# A minibinder along the strands of Campylobacter LptA

A phenylalanine near the C-terminus of Campylobacter LptA, a periplasmic protein of lipopolysaccharide transport, lay at the heart of this site. Its ring projected from a strand that offered backbone hydrogen bonds, hydrophobic side chains and several charges to a 94-residue minibinder. All structures and binding effects described here were computed, and none was measured.

Target sequence: MLFFSLALVLYAGQIEVSASHFYADEKKGQNVLSGNVIVKHEKDILHSAKLTILTNENRKPTRYIASGKARFDIVLNGKNYKGSGDEFVYIVAQDTYEINGNAYIEELESGKKLFGDKIVVNRKENLYSVTSKQNQPARFVFDLEEK

Starting binder: MVEELVELIREELDKDPRLKFSIDGDVERDPGGRPFLYVLVIFYLQEDMTSEDYEEAVDRIRAVARKFFAETGVPLRIRVEVELPAGSTLTVRQ

Co-folded model of the target and the binder:
Amino acid sequence: MLFFSLALVLYAGQIEVSASHFYADEKKGQNVLSGNVIVKHEKDILHSAKLTILTNENRKPTRYIASGKARFDIVLNGKNYKGSGDEFVYIVAQDTYEINGNAYIEELESGKKLFGDKIVVNRKENLYSVTSKQNQPARFVFDLEEK
Amino acid sequence: MVEELVELIREELDKDPRLKFSIDGDVERDPGGRPFLYVLVIFYLQEDMTSEDYEEAVDRIRAVARKFFAETGVPLRIRVEVELPAGSTLTVRQ
Repeated sequence: MLFFSLALVLYAGQIEVSASHFYADEKKGQNVLSGNVIVKHEKDILHSAKLTILTNENRKPTRYIASGKARFDIVLNGKNYKGSGDEFVYIVAQDTYEINGNAYIEELESGKKLFGDKIVVNRKENLYSVTSKQNQPARFVFDLEEK
Repeated sequence: MVEELVELIREELDKDPRLKFSIDGDVERDPGGRPFLYVLVIFYLQEDMTSEDYEEAVDRIRAVARKFFAETGVPLRIRVEVELPAGSTLTVRQ
């Protein structure tokens, strides 16, 4: 049995997206990609099950909403981070990433880890923040080992 | 011997009275069944401390751990957590 896999590659400004399926609703300004979604933005890479791209009346992207176990690798101020969350949002106007739900980020160089309900990465200011949820406190974690 | 490591870490952290923390240790085993010392440090976020202040505290813990290992040869692992109260936000500048 021959098995064919199709990957769609879309360019939207400085963002490249590959996925198996694409559906566009121009009336709603929605473009939905699904099936092994990979998003590249400069040095940043994201994997998810689904990506919804919201556009304005001029067909310009305003938000990229990745859902279904989003995993990412990003670079902020020359440092490498990896992480995950239920949803990953890029807000174009603010140049900001939001990681929503079971949010996690790790700085690879130090092994520093943050866990919380929401992580906001401000790329213009080279900073990130973590917010806690009631009854599930956010955690800033360091793992040290000598052997 | 884990109690000694815990007390060395506690003594180091007590030098900064802004730090509010709990510390405990036990002997754990890796997947191969080999023993190692395990210590858990939990910092409770203080309003007058930054993420850099906690990173400095972690560096001081690391120095204690390295010296302890150099002197004893005993494998060890330390987990340090900073707990944020519900609804609070910690900002890290890079």

That phenylalanine was the target's Phe140. The binder's third strand paired with target residues Ala138 to Glu146, its fourth strand paired with Tyr128 and Val130, and its second helix lay over Phe142 and Leu144. Each mutant was made from the current lead, initially the starting binder, and compared with it. Replacements always refer to binder residues.

## The paired strands and their flanks

The first mutant combined Glu81Leu with Arg93Asp; binding dropped, according to the model. The binder's Glu81 had formed a salt bridge with the target's Arg139 and rested against Val141, whereas binder Arg93 had only grazed the target's Glu125 to Leu127. Leucine could not pair with a charge, and aspartate may have been repelled by Glu125. The mutant had no reliable predicted pose, so neither idea could be checked.

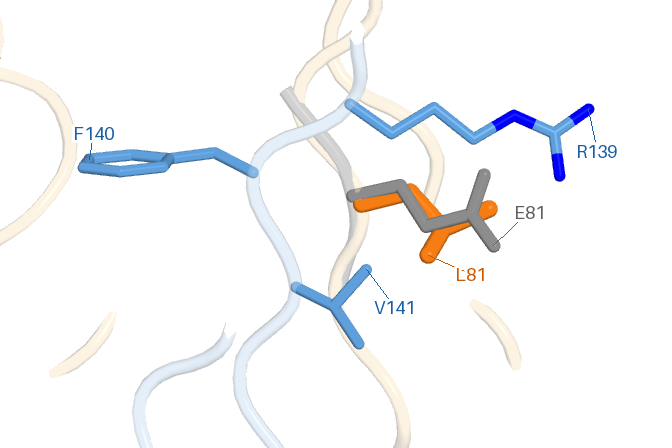
Glu81Leu beside target Arg139, Phe140 and Val141, with the old side chain gray, the new one orange and target residues blue. Here and below, any dashes link polar atoms that lie close in one sampled model; only those that persist from model to model count as bonds in the text.

All told, the Ser51His and Leu84Trp mutant was predicted to bind about as well as the current lead. Both new rings reached the target's Phe140, and Trp84 kept its backbone hydrogen bond to target Ala138. However, the binder's Glu55 lost its packing against target Lys112, and its Val80 drew away from target Phe142. Gains and losses may have cancelled, and the pair was not kept.

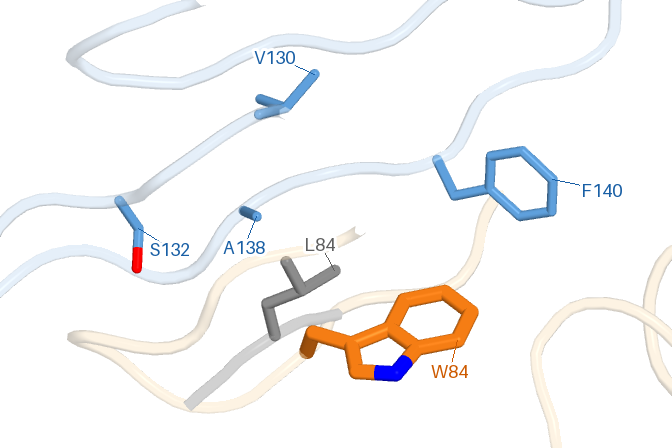
Leu84Trp with target Val130, Ser132, Ala138 and Phe140.

Pro75Asp with Glu81Leu, computed against the current lead, was negative for binding. Again no dependable pose emerged. The binder's Pro75 had made only glancing contact with the target's Glu146, though an aspartate there could have met repulsion. Because this mutant shared Glu81Leu with the first, suspicion fell on the lost salt bridge to target Arg139, but that replacement was never tested alone.

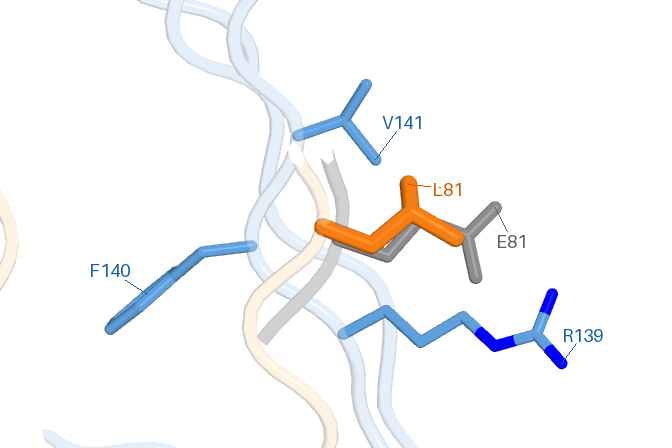
Glu81Leu with target Arg139, Phe140 and Val141.

## The binder's C-terminus and the end of its second helix

With Gln94Arg, modelled binding fell. The binder's terminal glutamine had hydrogen-bonded to the target's Lys79 and leaned on Tyr128. Arginine gained a salt bridge with target Glu107, but gave up that hydrogen bond and brought positive charge close to target Lys79 and Lys112. The binder's Glu81 also lost its bridge to target Arg139. Repulsion from the lysines plausibly outweighed the new ion pair, and the current lead stood.

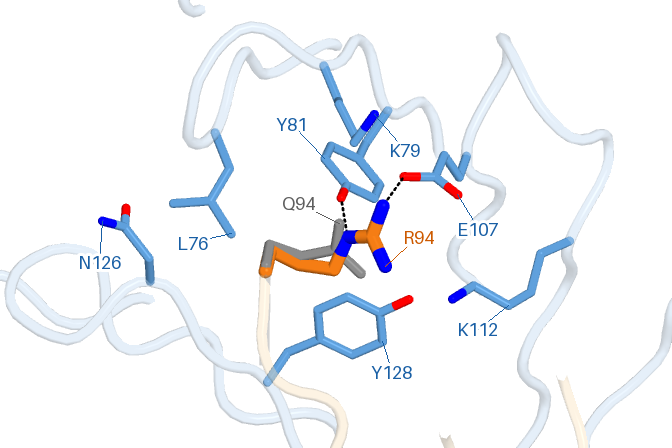
Gln94Arg among target Leu76, Lys79, Tyr81, Glu107, Lys112, Asn126 and Tyr128.

The Phe69Trp mutant was predicted to bind much as the current lead did. From the binder's second helix, either ring lay against the target's Glu146 and Lys147. The larger indole found no additional partner on this charged stretch, and it was not adopted on its own.

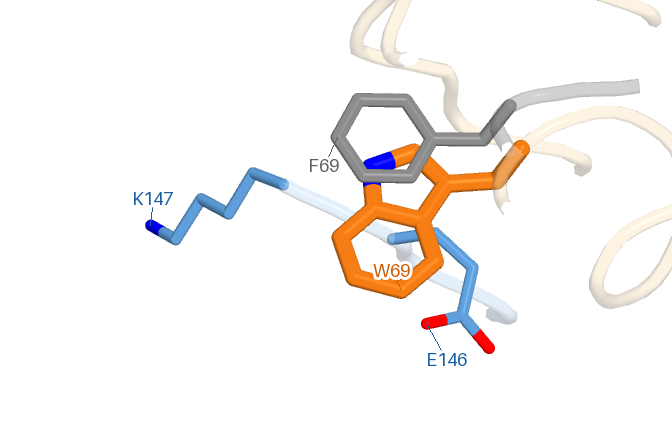
Phe69Trp beside target Glu146 and Lys147.

Thr91Ile likewise came out flat for computed binding. Threonine and isoleucine both branch at the β-carbon and suit a strand, and both touched the target's Leu127. The binder's Gln94 gained contact with target Asn126, but extra hydrophobicity at position 91 brought no evident benefit, and threonine stayed.

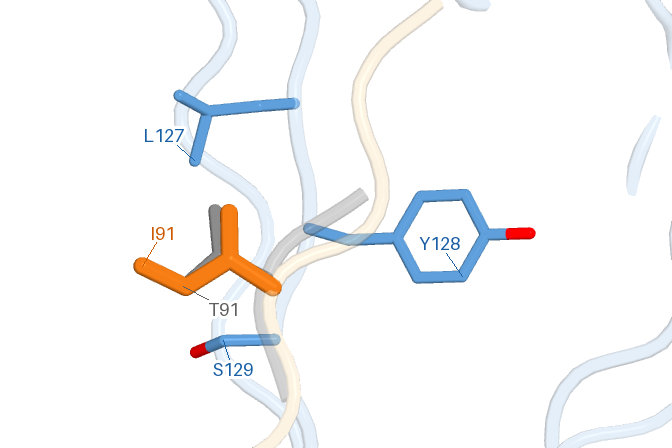
Thr91Ile with target Leu127, Tyr128 and Ser129.

When Phe69Trp was combined with Gln94Leu, predicted binding rose. Trp69 had the same neighbors as before. Leu94 surrendered hydrogen bonds to the target's Asn77 and Lys79, and nestled against Tyr81, Lys112 and Tyr128. Elsewhere, the binder's Glu55 shifted its packing from target Lys112 to Phe140, its Val92 reached target Leu114, and its Thr91 hydrogen-bonded to target Ser129.

Since Phe69Trp alone had been neutral, the leucine was the likelier cause. Tyrosine rings and the aliphatic stem of a lysine can shelter a nonpolar group, which would explain why leucine suited this spot better than glutamine or arginine. Both replacements were carried forward.

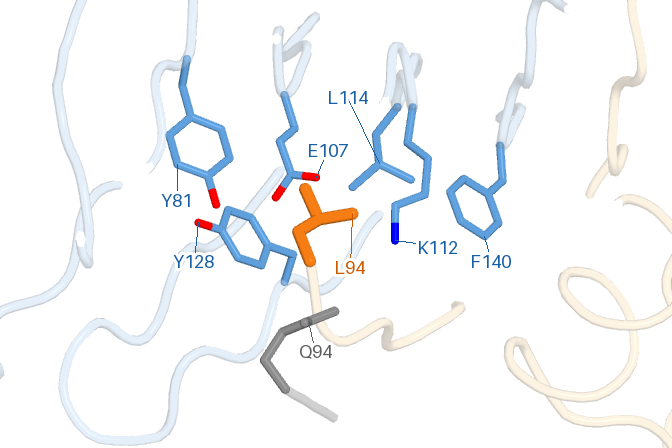
Gln94Leu, with the old binder laid onto the new pose, among target Tyr81, Glu107, Lys112, Leu114, Tyr128 and Phe140.

## Around the target's Phe140, Phe142 and Leu144

The Glu55His mutant was predicted to bind far more weakly than the current lead. The binder's glutamate had done double duty, forming a salt bridge with the target's Lys112 while lying against Phe140 and Phe142. Histidine lacks the negative charge and puts a rigid ring in place of a flexible chain. Either difference could have mattered, but the pose was too uncertain to tell, and glutamate was retained.

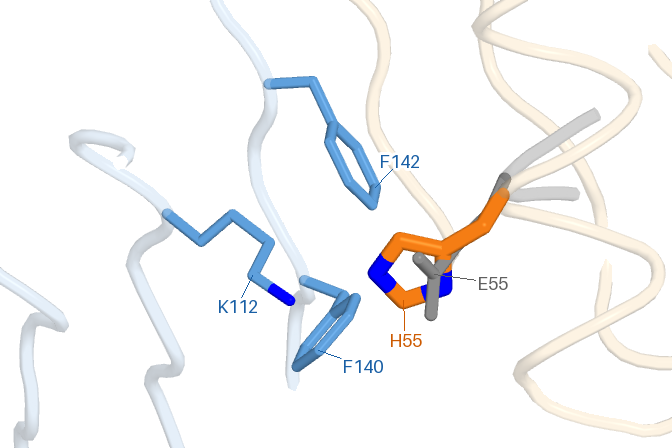
Glu55His with target Lys112, Phe140 and Phe142.

Ile78Met proved unfavorable for computed binding. Methionine preserved both the backbone pairing and the side-chain contact with the target's Leu144. The binder's Leu94 gained contact with target Asn126, but its Val58 left target Leu144, and its Thr91 and Arg93 lost hydrogen bonds to target Ser129 and the Glu125 backbone. A flexible, unbranched side chain perhaps supported the surrounding packing less well, so isoleucine remained.

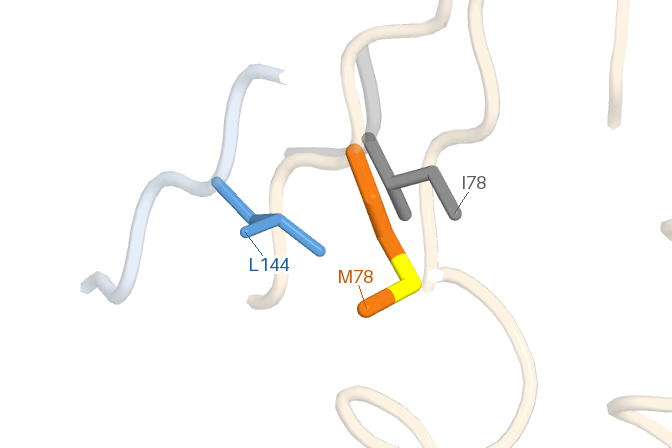
Ile78Met beside target Leu144.

With Leu84Ile, binding strengthened in the model. Isoleucine kept the backbone hydrogen bond and packing with the target's Ala138 and added contact with Arg139. The binder's Ile61 met target Leu144 and its Thr89 met target Thr131, although the binder loop from Pro85 to Ser88 lost hydrogen bonds to target Ser132. A nonpolar, β-branched residue probably fitted this strand end better. The mutant became the current lead.

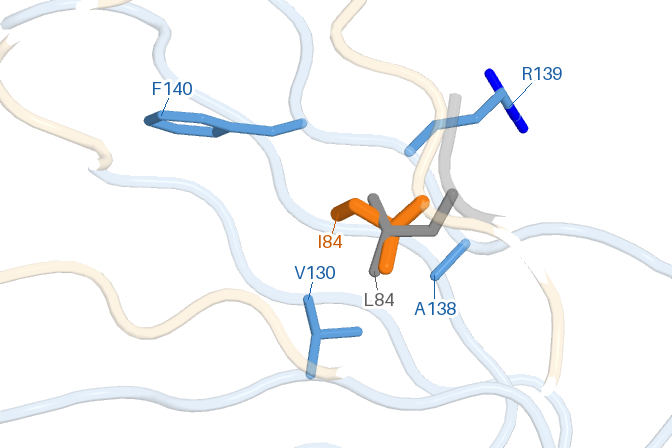
Leu84Ile with target Val130, Ala138, Arg139 and Phe140.

The Val92Ile mutant was also predicted to bind more strongly. The binder's valine had touched the target's Leu114 and Phe140 while pairing with the backbone of Tyr128. Isoleucine preserved all of this and reached the side chain of Tyr128 as well. One extra carbon apparently filled spare room in a hydrophobic hollow, and the replacement was carried forward.

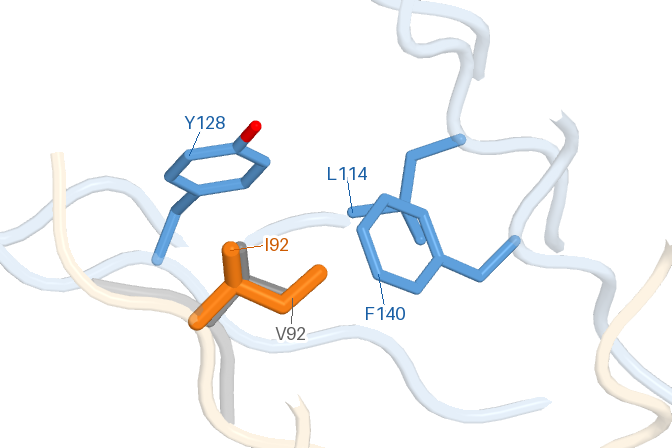
Val92Ile among target Leu114, Tyr128 and Phe140.

## The target's Glu146 and the binder's fourth strand

Computed against the current lead, Arg66Tyr made little difference to binding. The binder's arginine had both touched the target's Glu146 and formed a salt bridge with it, while tyrosine only touched it. Ion pairs at the rim of an interface compete with water and often contribute little, which may explain the tolerance. Arginine stayed.

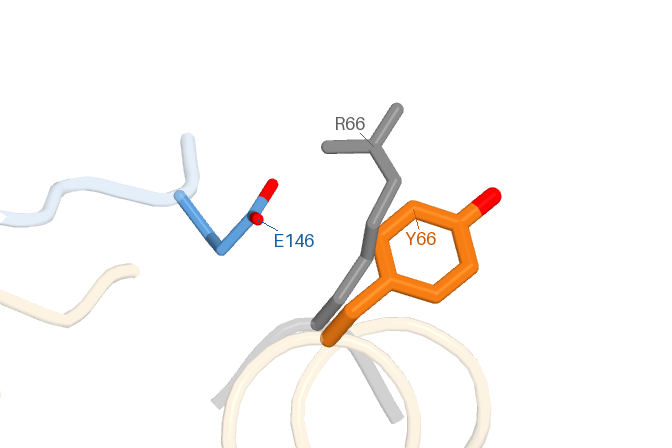
Arg66Tyr beside target Glu146.

Ile92Phe was tried together with Leu94Gln; predicted binding dropped steeply. Phe92 had the same target neighbors as isoleucine, and Gln94 made hydrogen bonds to the target's Tyr81 and Glu107. However, the binder's Leu90 lost contact with target Phe140, and its Arg77 lost a salt bridge with target Glu145. The ring may have crowded the hollow, while glutamine returned polarity to a spot that seemed to favor leucine. Their effects could not be separated, and neither was kept.

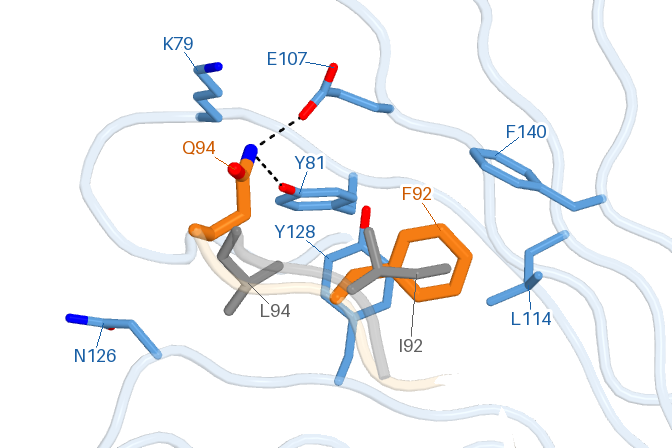
Leu94Gln and Ile92Phe among target Lys79, Tyr81, Glu107, Leu114, Asn126, Tyr128 and Phe140.

The mutant carrying Ile84Thr and Leu90Phe was expected to bind much more weakly. Thr84 added a hydrogen bond to the backbone of the target's Ala138 but no longer touched Arg139. Phe90 still paired with target Val130, yet lacked leucine's contact with Phe140, and the binder's Ile92 parted from target Tyr128. The binder loop regained its hydrogen bonds to target Ser132, which suggested that these counted for less than nonpolar packing. Neither replacement could be singled out, and both were set aside.

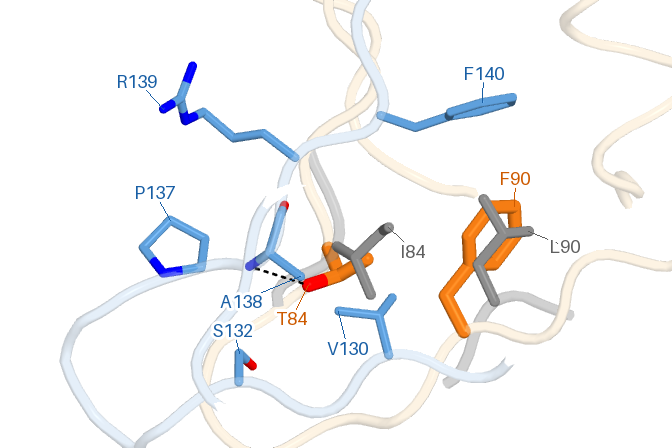
Ile84Thr and Leu90Phe with target Val130, Ser132, Pro137, Ala138, Arg139 and Phe140.

## The outer face of the third strand and the adjoining loop

Arg79Leu with Glu83Lys left computed binding about level. Leu79 kept contact with the target's Val141 and removed a positive charge from beside Arg139, but sacrificed the salt bridge with Asp143. The binder's Arg77 took over that bridge, leaving target Glu145. Lys83 merely brushed target Ala138, whereas glutamate had rested on Pro137. The charges seemed to have rearranged without net gain, and the current lead was unchanged.

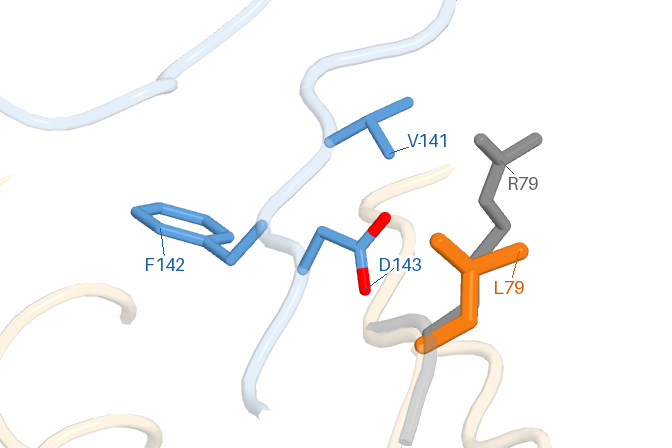
Arg79Leu with target Val141, Phe142 and Asp143.

With Glu83Leu and Ala86Pro, binding improved, by the model's account. Leu83 lay along the target's Arg139, in place of glutamate's contact with Pro137. The binder's Ala86 had scarcely reached the target loop, but proline settled against its Lys133, Gln134, Asn135 and Pro137. Proline may also have stiffened the binder's own loop. Credit belonged to the pair, and both replacements entered the current lead.

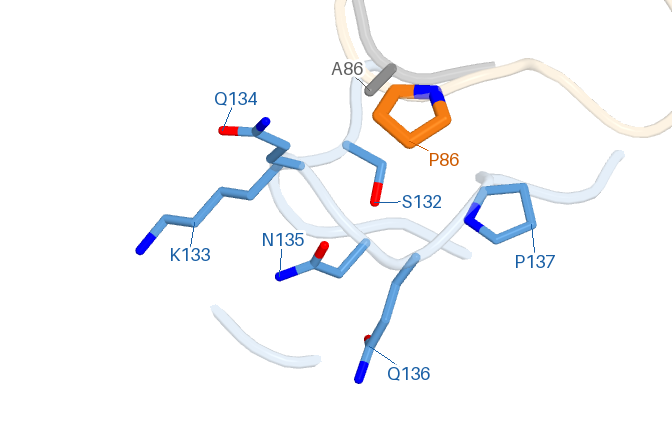
Ala86Pro beside the target segment from Ser132 to Pro137.

## The helix above the target's phenylalanines

All told, the Glu55Asp and Val58Ala mutant was predicted to bind far more weakly. Asp55 kept the salt bridge with the target's Lys112 but fell short of Phe140. Ala58 still touched target Phe142 but lost Leu144, and the binder's Pro86 and Gly87 loosened their hold on the target loop. Shortening both helix side chains probably left the hydrophobic strand poorly covered. Preserving the charge was not enough in this pair, and it was discarded.

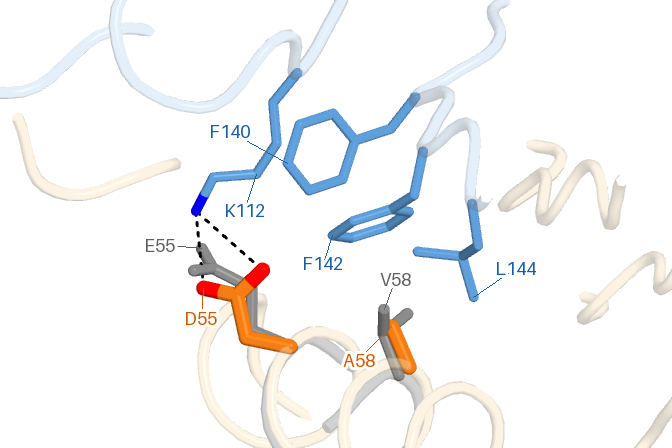
Glu55Asp and Val58Ala with target Lys112, Phe140, Phe142 and Leu144.

## What the site favored

The best design carried Phe69Trp, Glu83Leu, Leu84Ile, Ala86Pro, Val92Ile and Gln94Leu. Its interface was modelled with confidence, and it was predicted to bind far better than the starting binder.

Final binder: MVEELVELIREELDKDPRLKFSIDGDVERDPGGRPFLYVLVIFYLQEDMTSEDYEEAVDRIRAVARKFWAETGVPLRIRVEVLIPPGSTLTIRL

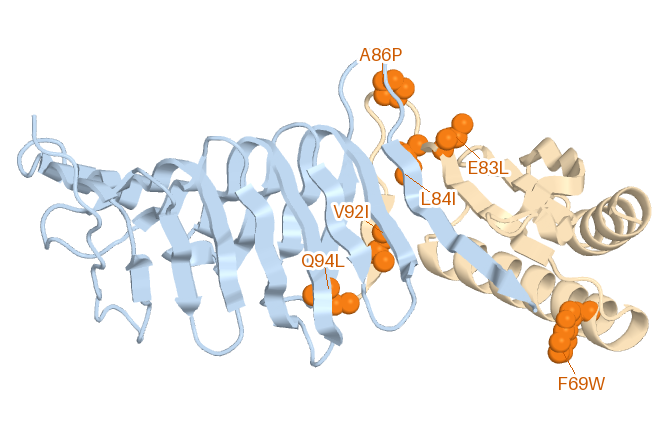
The whole final complex, with the target pale blue, the binder pale orange and the side chains that differ from the start as orange spheres.

The predictions favored a binder that paired with both target strands and covered the target's Phe140, Phe142 and Leu144 with medium-sized aliphatic side chains. On the binder, that meant isoleucine at 78, 84 and 92, leucine at 90, and valine at 58, 80 and 82, the last two of which were never varied. Leucine was preferred at binder position 94, against the target's Tyr81 and Tyr128. Leu83 and Pro86 together extended the binder's reach along target Arg139 and the preceding loop.

Among the binder's charges, the predictions favored keeping Glu55, long enough to bridge to target Lys112 while touching both phenylalanines, and probably Glu81, opposite target Arg139. Binder positions 66, 69, 79 and 91 tolerated the alternatives tried.

The models argued against a positive charge at binder position 94, histidine at 55 and methionine at 78. On the weaker evidence of paired replacements, they also disfavored phenylalanine at 90 or 92, threonine at 84, and shorter side chains at 55 and 58. Throughout, added hydrogen bonds or salt bridges were a poorer guide to predicted binding than well-fitted nonpolar packing.